# Tuning a minibinder against the chaperone FliS

The binder covers a mostly helical face of FliS, a bacterial flagellar secretion chaperone. Aliphatic and aromatic side chains make up much of this surface, with charged residues scattered among them. The 65-residue minibinder lays two helices and their connecting loop across it.

Target sequence: MKDGYTAYQTANIDTADQGKLILIAYDVAIKHCRLALEIFADRTKAEERTKHLFKVQDAVAELMGALRLDVGDIAKNLYRLYEYMNWRLVNAGIKQKPEHVQEVLGYLTDLRGAWKDAVESIKAQKKVSMDNGQPASIAVSG

Starting design: MRRRRDEAEKKLVRVLRRLLRQAGIRLDSDGDDDEQAEELAKLLESILAQMRADDDDRERLRRRR

This is the structural model for those sequences.
């Protein structure tokens, strides 16, 4: 199962909206948390559960890769939360603890909502856009 | 226009702080809510700057299709 992953590398390059990719990664992670929870206790589906947990971890890794840790402590704190989530998911699979997956699902859901608002806020500013008050390029040349 | 960081960035900072506390993860910095909100705003700006740079370079990648 690699349809969306392969597509963004080869065919979906024409969209170029990285902010949207962040939200898509959250949606993938949330979906697979829910799918893993649905089958969590079914031992005949342990392999399927593991695949879902891997997809969550993969999506979280995409989110970690988008972080610029040199921005400051907030980026480092977010990175630590993502590390914790992945560690919880690994332990959920090994120790059969669905409450760890439920915890991660809650974090992803809350973070996604806040990220969506932040991304939309910045996009709206770009629409109003133009270098009206800030960039040196306006006031410089004659 | 100087108002690029708004309620949305502050909300994300508050959500992150709450989740870190729930997870038992200590914050690296405990002091400056304004600074953390500005750091998050910079993170968002860098993502958007990547989007613009990718848009610029990725138009050439589209020619590969």
């Amino acid at each position: 199962m690699k349809d969306g992953y392969t597509a963004y590398q080869t065919a979906n390059i024409d969209t170029a909206d990285q902010g949207k990719l962040i939200l898509i990664a959250y949606d993938v992670a949330i979906k697979h948390c829910r799918l893993a929870l649905e089958i969590f206790a079914d031992r005949t589906k342990a392999e399927e559960r593991t695949k879902h947990l891997f997809k969550v971890q993969d999506a979280v890794a995409e989110l970690m890769g988008a972080l610029r840790l040199d921005v400051g402590d907030i980026a480092k704190n977010l990175y630590r939360l993502y590390e914790y989530m992945n560690w919880r998911l690994v332990n959920a699979g090994i120790k059969q603890k669905p409450e760890h997956v439920q915890e991660v699902l809650g974090y992803l859901t809350d973070l996604r909502g806040a990220w969506k608002d932040a991304v939309e806020s910045i996009k709206a500013q770009k629409k109003v856009s133009m270098d009206n008050g800030q960039p040196a390029s306006i006031a410089v040349s004659g | 226009m100087r108002r690029r960081r708004d309620e949305a960035e502050k909300k994300l900072v508050r959500v992150l702080r709450r989740l870190l506390r729930q997870a038992g993860i200590r914050l690296d910095s405990d002091g400056d809510d304004d600074e953390q909100a500005e750091e998050l705003a910079k993170l968002l700006e860098s993502i958007l700057a990547q989007m613009r740079a990718d848009d610029d370079d990725r138009e050439r990648l589209r020619r590969r299709r």

All structures here are computer models, and every effect on binding is predicted from them rather than measured. Each variant is built on the best design so far and compared with it. Substituted residues belong to the binder, and the residues they touch belong to FliS.

Variant 1. R2E changes a residue with no lasting contact, L19F replaces a first-helix leucine lying against the target's Leu81, Tyr107 and Leu111, and E45T alters a second-helix residue grazing Ile122. The variant ranks far worse, and no reliable bound arrangement emerges. A rigid ring may not fit the leucine's space, though the other substitutions could contribute.

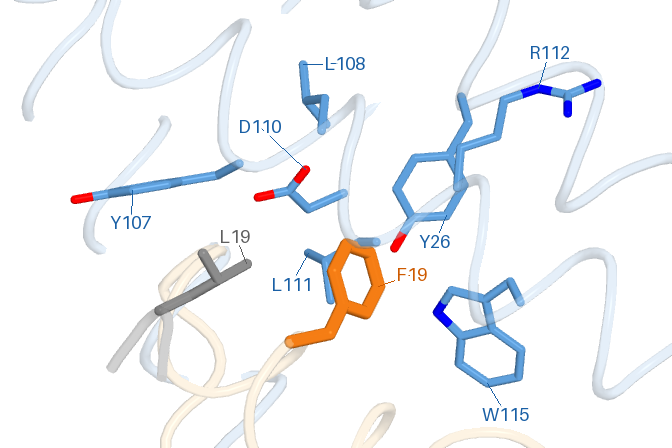
Overlay of L19F near the target's Tyr107 and Leu111, with the old side chain gray, the new one orange and target residues blue. Here and below, any dashes link polar atoms that lie close in one sampled model; the text goes by what most predictions agree on, which may be fewer bonds.

Variant 2. L27F replaces a loop leucine that brushes Asn77, while L48M and M51L change second-helix residues without stable contacts. Predicted affinity increases, and all three are kept. Phe27 rests on Ile74 and Asn77, Met48 reaches Gln18, and Leu51 meets Leu21, Ile22 and Ala66. Covering more nonpolar surface probably helps, but the credit cannot be divided.

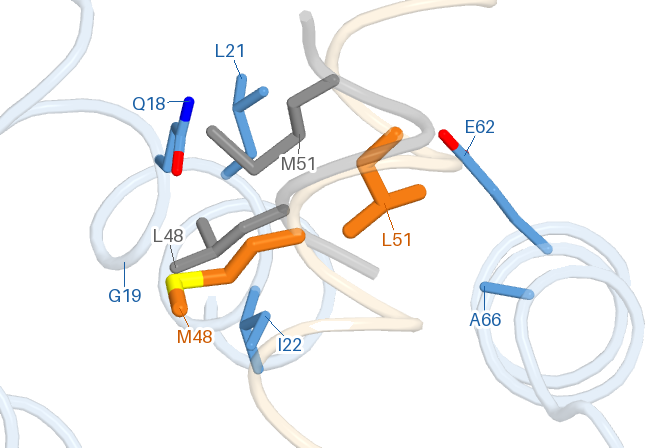
Overlay of M51L and L48M beside the target's Gln18, Leu21, Ile22 and Ala66.

Variant 3. M1F alters the free terminus, R18I removes a salt bridge to Asp110, Q22M changes a contact with Tyr107, and L44I reshapes a leucine touching Trp115, Ala118, Val119 and Ile122. This is a far poorer predicted binder, with no convincing placement on FliS. The lost charge pair is one plausible cause.

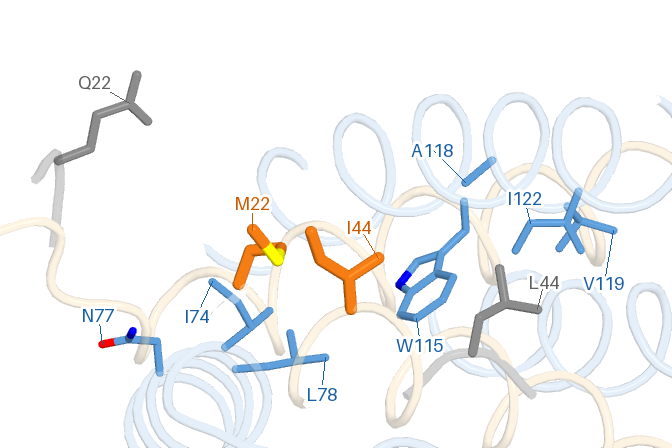
Overlay of L44I and Q22M, with target residues including Trp115, Ala118 and Ile122.

Variant 4. M1K again changes the terminus, and E39S shortens a second-helix glutamate that lies against Gly72 and Ile74 and hydrogen-bonds to the backbone of Asp73 and Ile74. The pair is predicted to weaken binding. Lys1 stays free, while Ser39 only skims the target, apparently too short to make those hydrogen bonds.

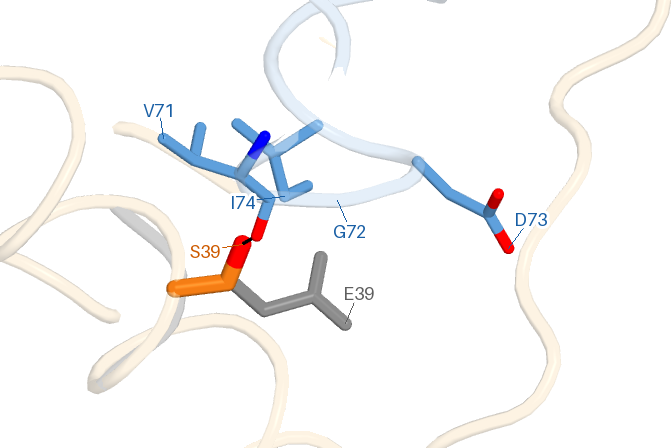
E39S beside the target's Gly72, Asp73 and Ile74.

Variant 5. E9T replaces a first-helix residue hydrogen-bonded to Ser121 and Gln125. It comes with R26Q, lightly touching Asn77 and Arg80, Q36V, against Ile74, and Q50L, against Ala66. The variant ranks worse. Gln26 and Val36 keep similar contacts, but Thr9 and Leu50 lose theirs, which may account for the decline.

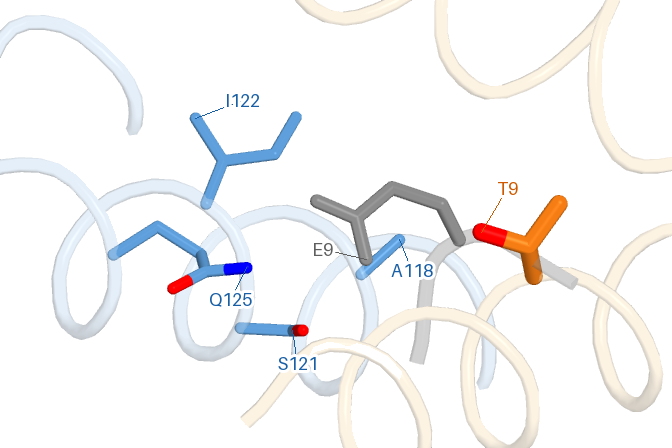
E9T near the target's Ser121 and Gln125.

Variant 6. R18K changes the partner of Asp110, E39A removes the glutamate bonded to the target backbone, and M48H and Q50M replace contacts with Gln18 and Ala66. Predicted affinity decreases. Lys18 preserves the salt bridge, but Ala39 and His48 make only glancing contact and Met50 drifts free. As with serine, losing the hydrogen bonds at position 39 is a likely cost.

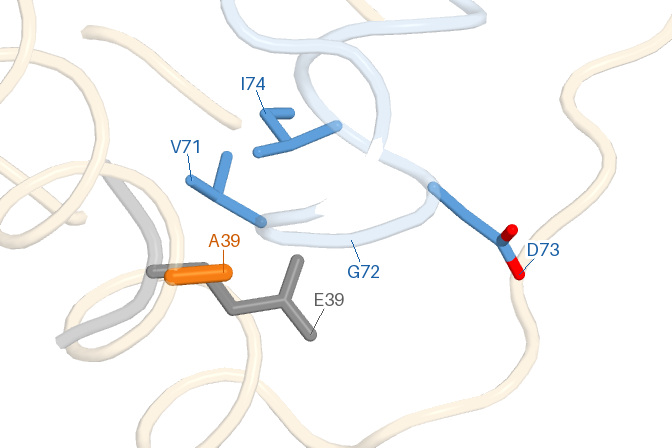
E39A next to the target's Val71, Asp73 and Ile74.

Variant 7. E9R reverses the charge facing Ser121 and Gln125, and I25E replaces a loop isoleucine resting on Arg80 and Tyr84. The variant is predicted to bind far more weakly, and its position on the target is uncertain. Pressing a carboxylate against the tyrosine ring could be costly, although Arg9 may share the blame.

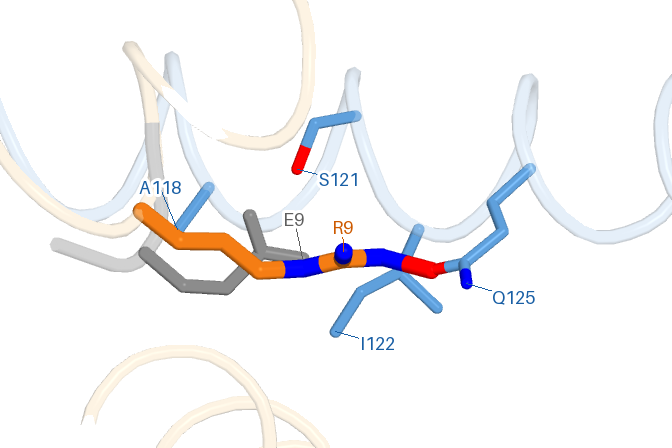
E9R near the target's Ser121, Ile122 and Gln125.

Variant 8. K11R replaces a first-helix lysine that currently has no persistent contact, and L40A trims a second-helix leucine grazing Ile74 and Ala118. The variant ranks better, so both carry forward. Arg11 forms a salt bridge with Asp117, plausibly helped by its broad guanidinium group, while Ala40 still brushes Ile74. The binder's Glu9 loses its hydrogen bonds, so these appear dispensable.

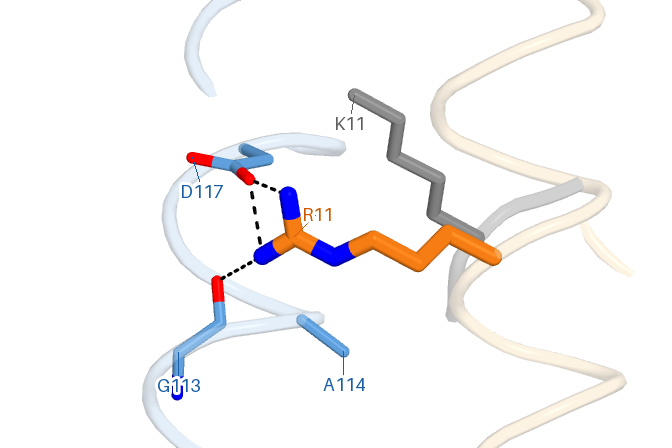
K11R beside the target's Ala114 and Asp117.

Variant 9. V15N changes a first-helix valine against Asp110 and Ala114. In the loop, F27L removes the ring on Ile74 and Asn77, D28R replaces an aspartate paired with Arg80 and bonded to Asn77, and S29R alters a light contact with Asp73. The result is a far poorer predicted binder that finds no dependable docking position. Repulsion between Arg28 and the target's Arg80 is a reasonable suspect, as is burying polar Asn15.

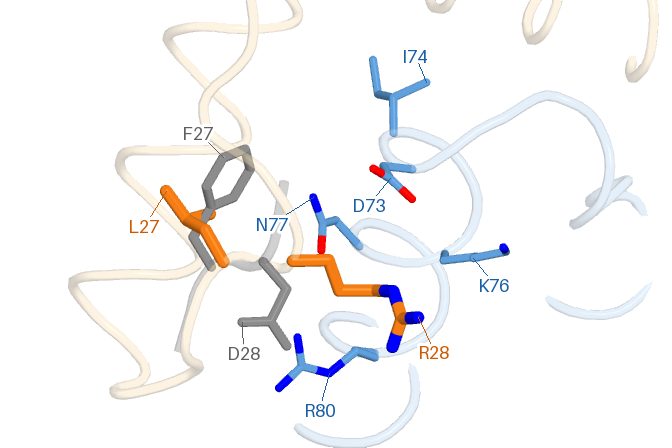
D28R and F27L near the target's Ile74, Asn77 and Arg80.

Variant 10. L16F enlarges a first-helix leucine touching Asn77, Leu78 and Leu81, and F27Y adds a hydroxyl to the ring on Ile74 and Asn77. K42Y replaces a lysine grazing Val71, and A49T changes a noncontacting residue. Predicted affinity decreases sharply. Phe16 shifts toward Ile74, Leu111 and Trp115, Tyr27 leaves Ile74, and Tyr42 settles on Val71. The binder's Val13 and Gln36 also lose Ile74, suggesting that added bulk disturbs the fit there.

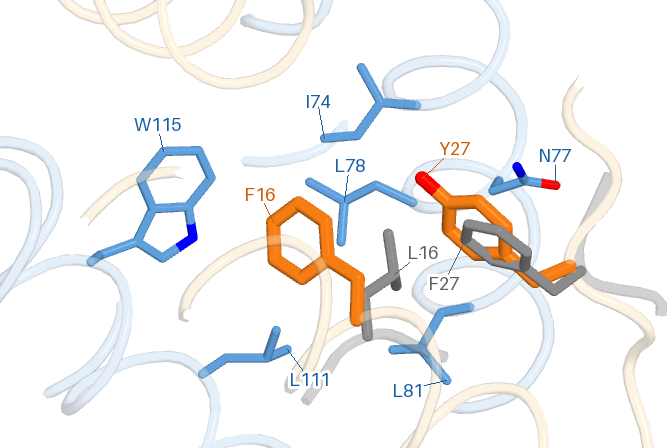
L16F and F27Y among the target's Ile74, Asn77, Leu78 and Trp115.

Variant 11. I47F alone replaces a second-helix isoleucine surrounded by Ile22, Ala66, Leu67 and Trp115. It is predicted to strengthen binding and is retained. Phe47 keeps those neighbors and also reaches Leu63, so the ring probably fills this hydrophobic pocket more completely.

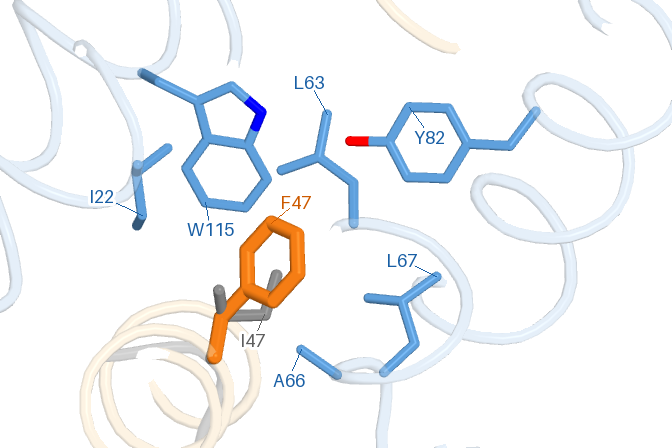
I47F among the target's Ile22, Leu63, Leu67 and Trp115.

Variant 12. R2S changes a residue without steady contact, and E9M replaces a glutamate now only skimming Ala118, Ser121 and Ile122. I25L reshapes the contact with Arg80 and Tyr84, and S46A alters a serine brushing Arg68 and Val71. This is a better predicted binder, and all four stay. Met9 lies against Ala118, Leu25 against Tyr84 and Ala46 against Arg68, while the binder's Arg5 gains a hydrogen bond to Gln125. Several small improvements in fit may be adding up.

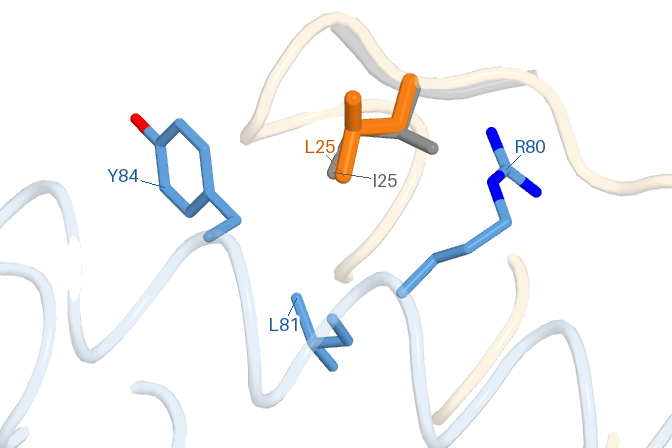
I25L beside the target's Arg80, Leu81 and Tyr84.

Variant 13. A8E replaces an alanine against Asp117, L16Q changes the leucine on Asn77, Leu78 and Leu81, A46E alters the contact with Arg68, and A49I changes a noncontacting residue. The variant ranks far worse, with no trustworthy model of the complex. Glu8 may repel Asp117, and Gln16 would bring a polar amide into a greasy patch.

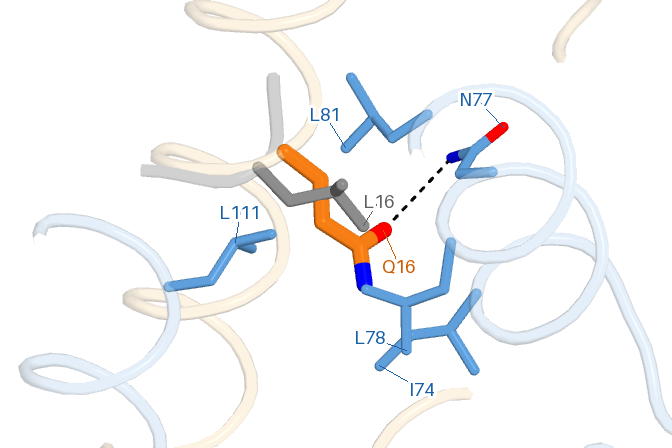
L16Q near the target's Asn77, Leu78 and Leu81.

Variant 14. R11N and E45F replace residues salt-bridged to Asp117 and Lys126. R26W changes a loop residue with a backbone hydrogen bond to Arg80, and Q50W enlarges the contact with Ala66. The variant is predicted to bind more weakly. Trp26 and Trp50 keep the old contacts and Phe45 finds Ile122, which seemingly fails to repay the lost salt bridges.

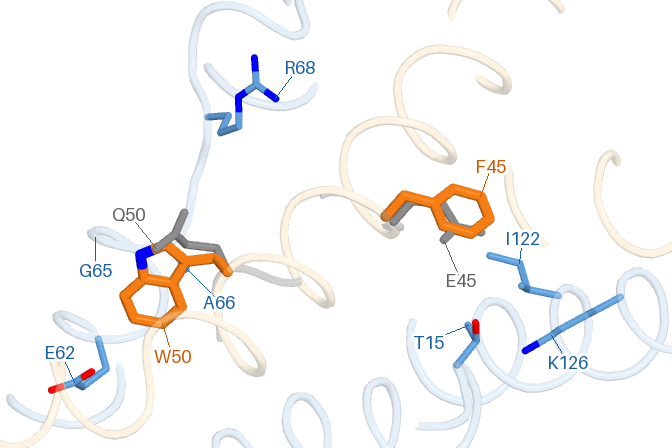
Q50W and E45F near the target's Ala66, Ile122 and Lys126.

Variant 15. R52Y replaces a second-helix arginine that grazes Leu21. Predicted affinity is essentially unchanged, and the substitution is not adopted. Tyr52 lies against Gln18 and Leu21, but the extra contact brings no evident benefit.

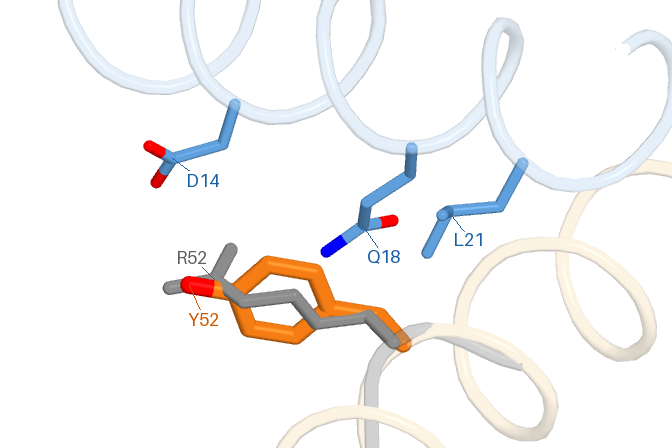
R52Y beside the target's Gln18 and Leu21.

Variant 16. S2R and S29D alter light contacts with Gln125 and Asp73. L19Y replaces the leucine among Leu81, Tyr107, Asp110 and Leu111, and A23M enlarges an alanine against Tyr84 and Tyr107. Together they are predicted to weaken binding greatly. Tyr19 hydrogen-bonds to Asp110 but loses Leu111, while Met23 gains Leu81 but loses Tyr107, including a backbone hydrogen bond. As in variant 1, this region may have little room for larger side chains.

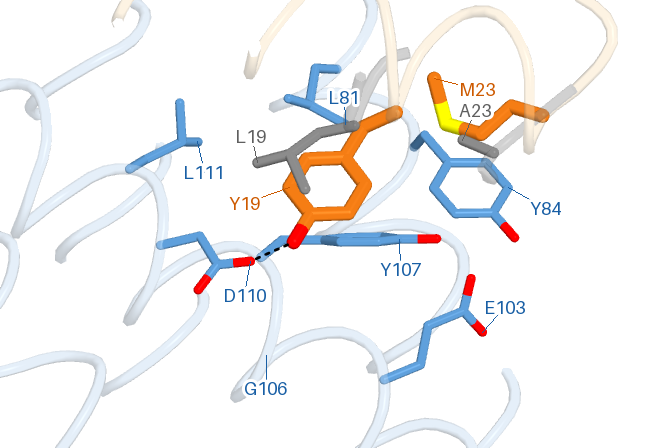
L19Y and A23M among the target's Leu81, Tyr84, Tyr107 and Asp110.

Variant 17. R5E replaces a first-helix arginine that touches Ile122 and hydrogen-bonds to Gln125, and A37I changes a residue with no regular contact. The variant ranks about the same and is set aside. Glu5 rests against Ser121 and Gln125 without the hydrogen bond, suggesting that this site tolerates either charge.

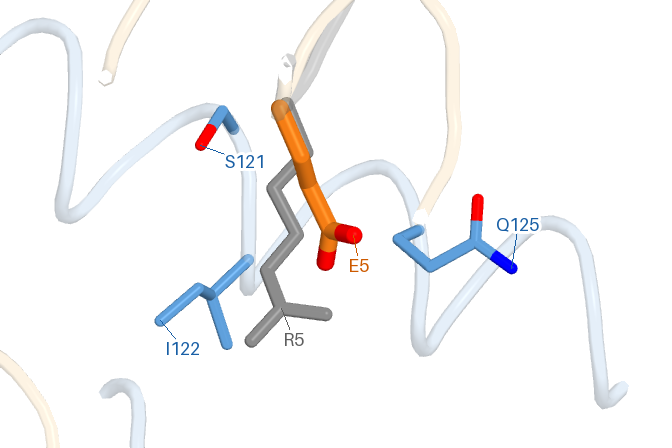
R5E near the target's Ser121, Ile122 and Gln125.

Variant 18. R26P changes the residue bonded to Arg80, and D32S a noncontacting loop residue. L44A shortens the leucine on Trp115, Ala118, Val119 and Ile122, and R52G removes the side chain grazing Leu21. Predicted affinity hardly moves, and none is kept. Pro26 preserves the backbone hydrogen bond, while Ala44 retains only Trp115. New contacts from the binder's Met9 to Ile122, and from its Leu20 and Leu25 to Arg80, may compensate.

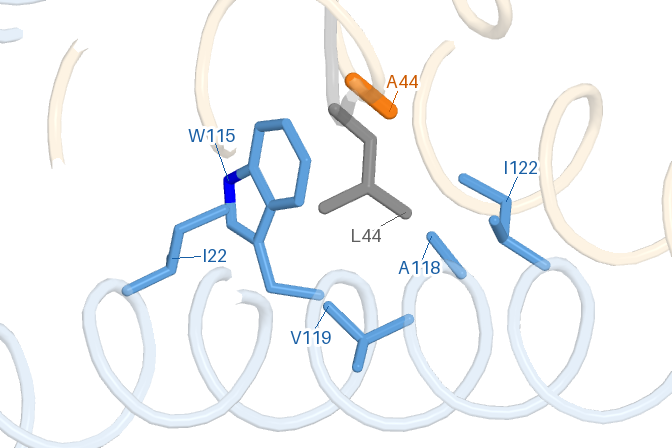
L44A beside the target's Trp115, Ala118, Val119 and Ile122.

Variant 19. R5Q revisits the contact with Ile122 and Gln125, and M48L replaces a methionine touching Gln18, Gly19, Ile22 and Ile122. The variant is an equally good predicted binder, so the best design so far stands. Gln5 lies against Ser121 and Ile122, and Leu48 keeps every neighbor except Ile122. Either nonpolar side chain seems adequate at 48.

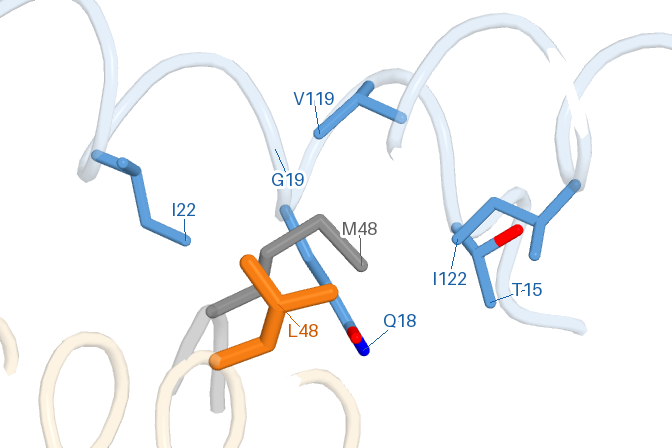
M48L near the target's Gln18, Gly19, Ile22 and Ile122.

The best design overall is variant 12, which carries R2S, E9M, K11R, I25L, L27F, L40A, S46A, I47F, L48M and M51L. It ranks far better than the starting design, and its interface is predicted with confidence.

Final design: MSRRRDEAMKRLVRVLRRLLRQAGLRFDSDGDDDEQAEEAAKLLEAFMAQLRADDDDRERLRRRR

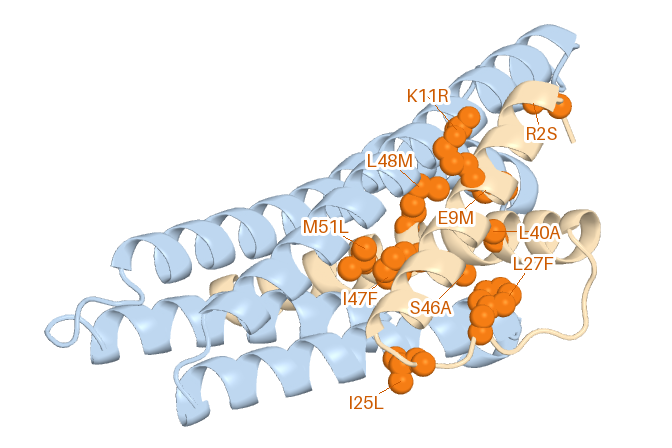
The final complex, with the target pale blue, the binder pale orange and side chains that differ from the start as orange spheres.

The predictions favor a closely fitted hydrophobic center. The binder's Leu16 and Leu19 cover the target's Leu78, Leu81, Tyr107 and Leu111, with small Ala23 against Tyr84 and Tyr107. Binder position 47 prefers phenylalanine to isoleucine in the pocket by Leu63 and Trp115, the only gain traced to a single substitution. The favored designs also place nonpolar Leu25, Phe27 and Leu51 against the target's Tyr84, Ile74 and Leu21, respectively.

Around that center, the predictions favor complementary polar groups: arginines at binder positions 11 and 18 for Asp117 and Asp110, aspartate at 28 for Arg80, and glutamate at 39 for the backbone of Asp73 and Ile74. Binder positions 5 and 52 appear tolerant. The changes to avoid, though each was tested alongside others, are aromatic rings at 16 or 19, polar or charged groups at 15, 16 or 25, short side chains at 39, and like charges facing the target's Arg80 or Asp117.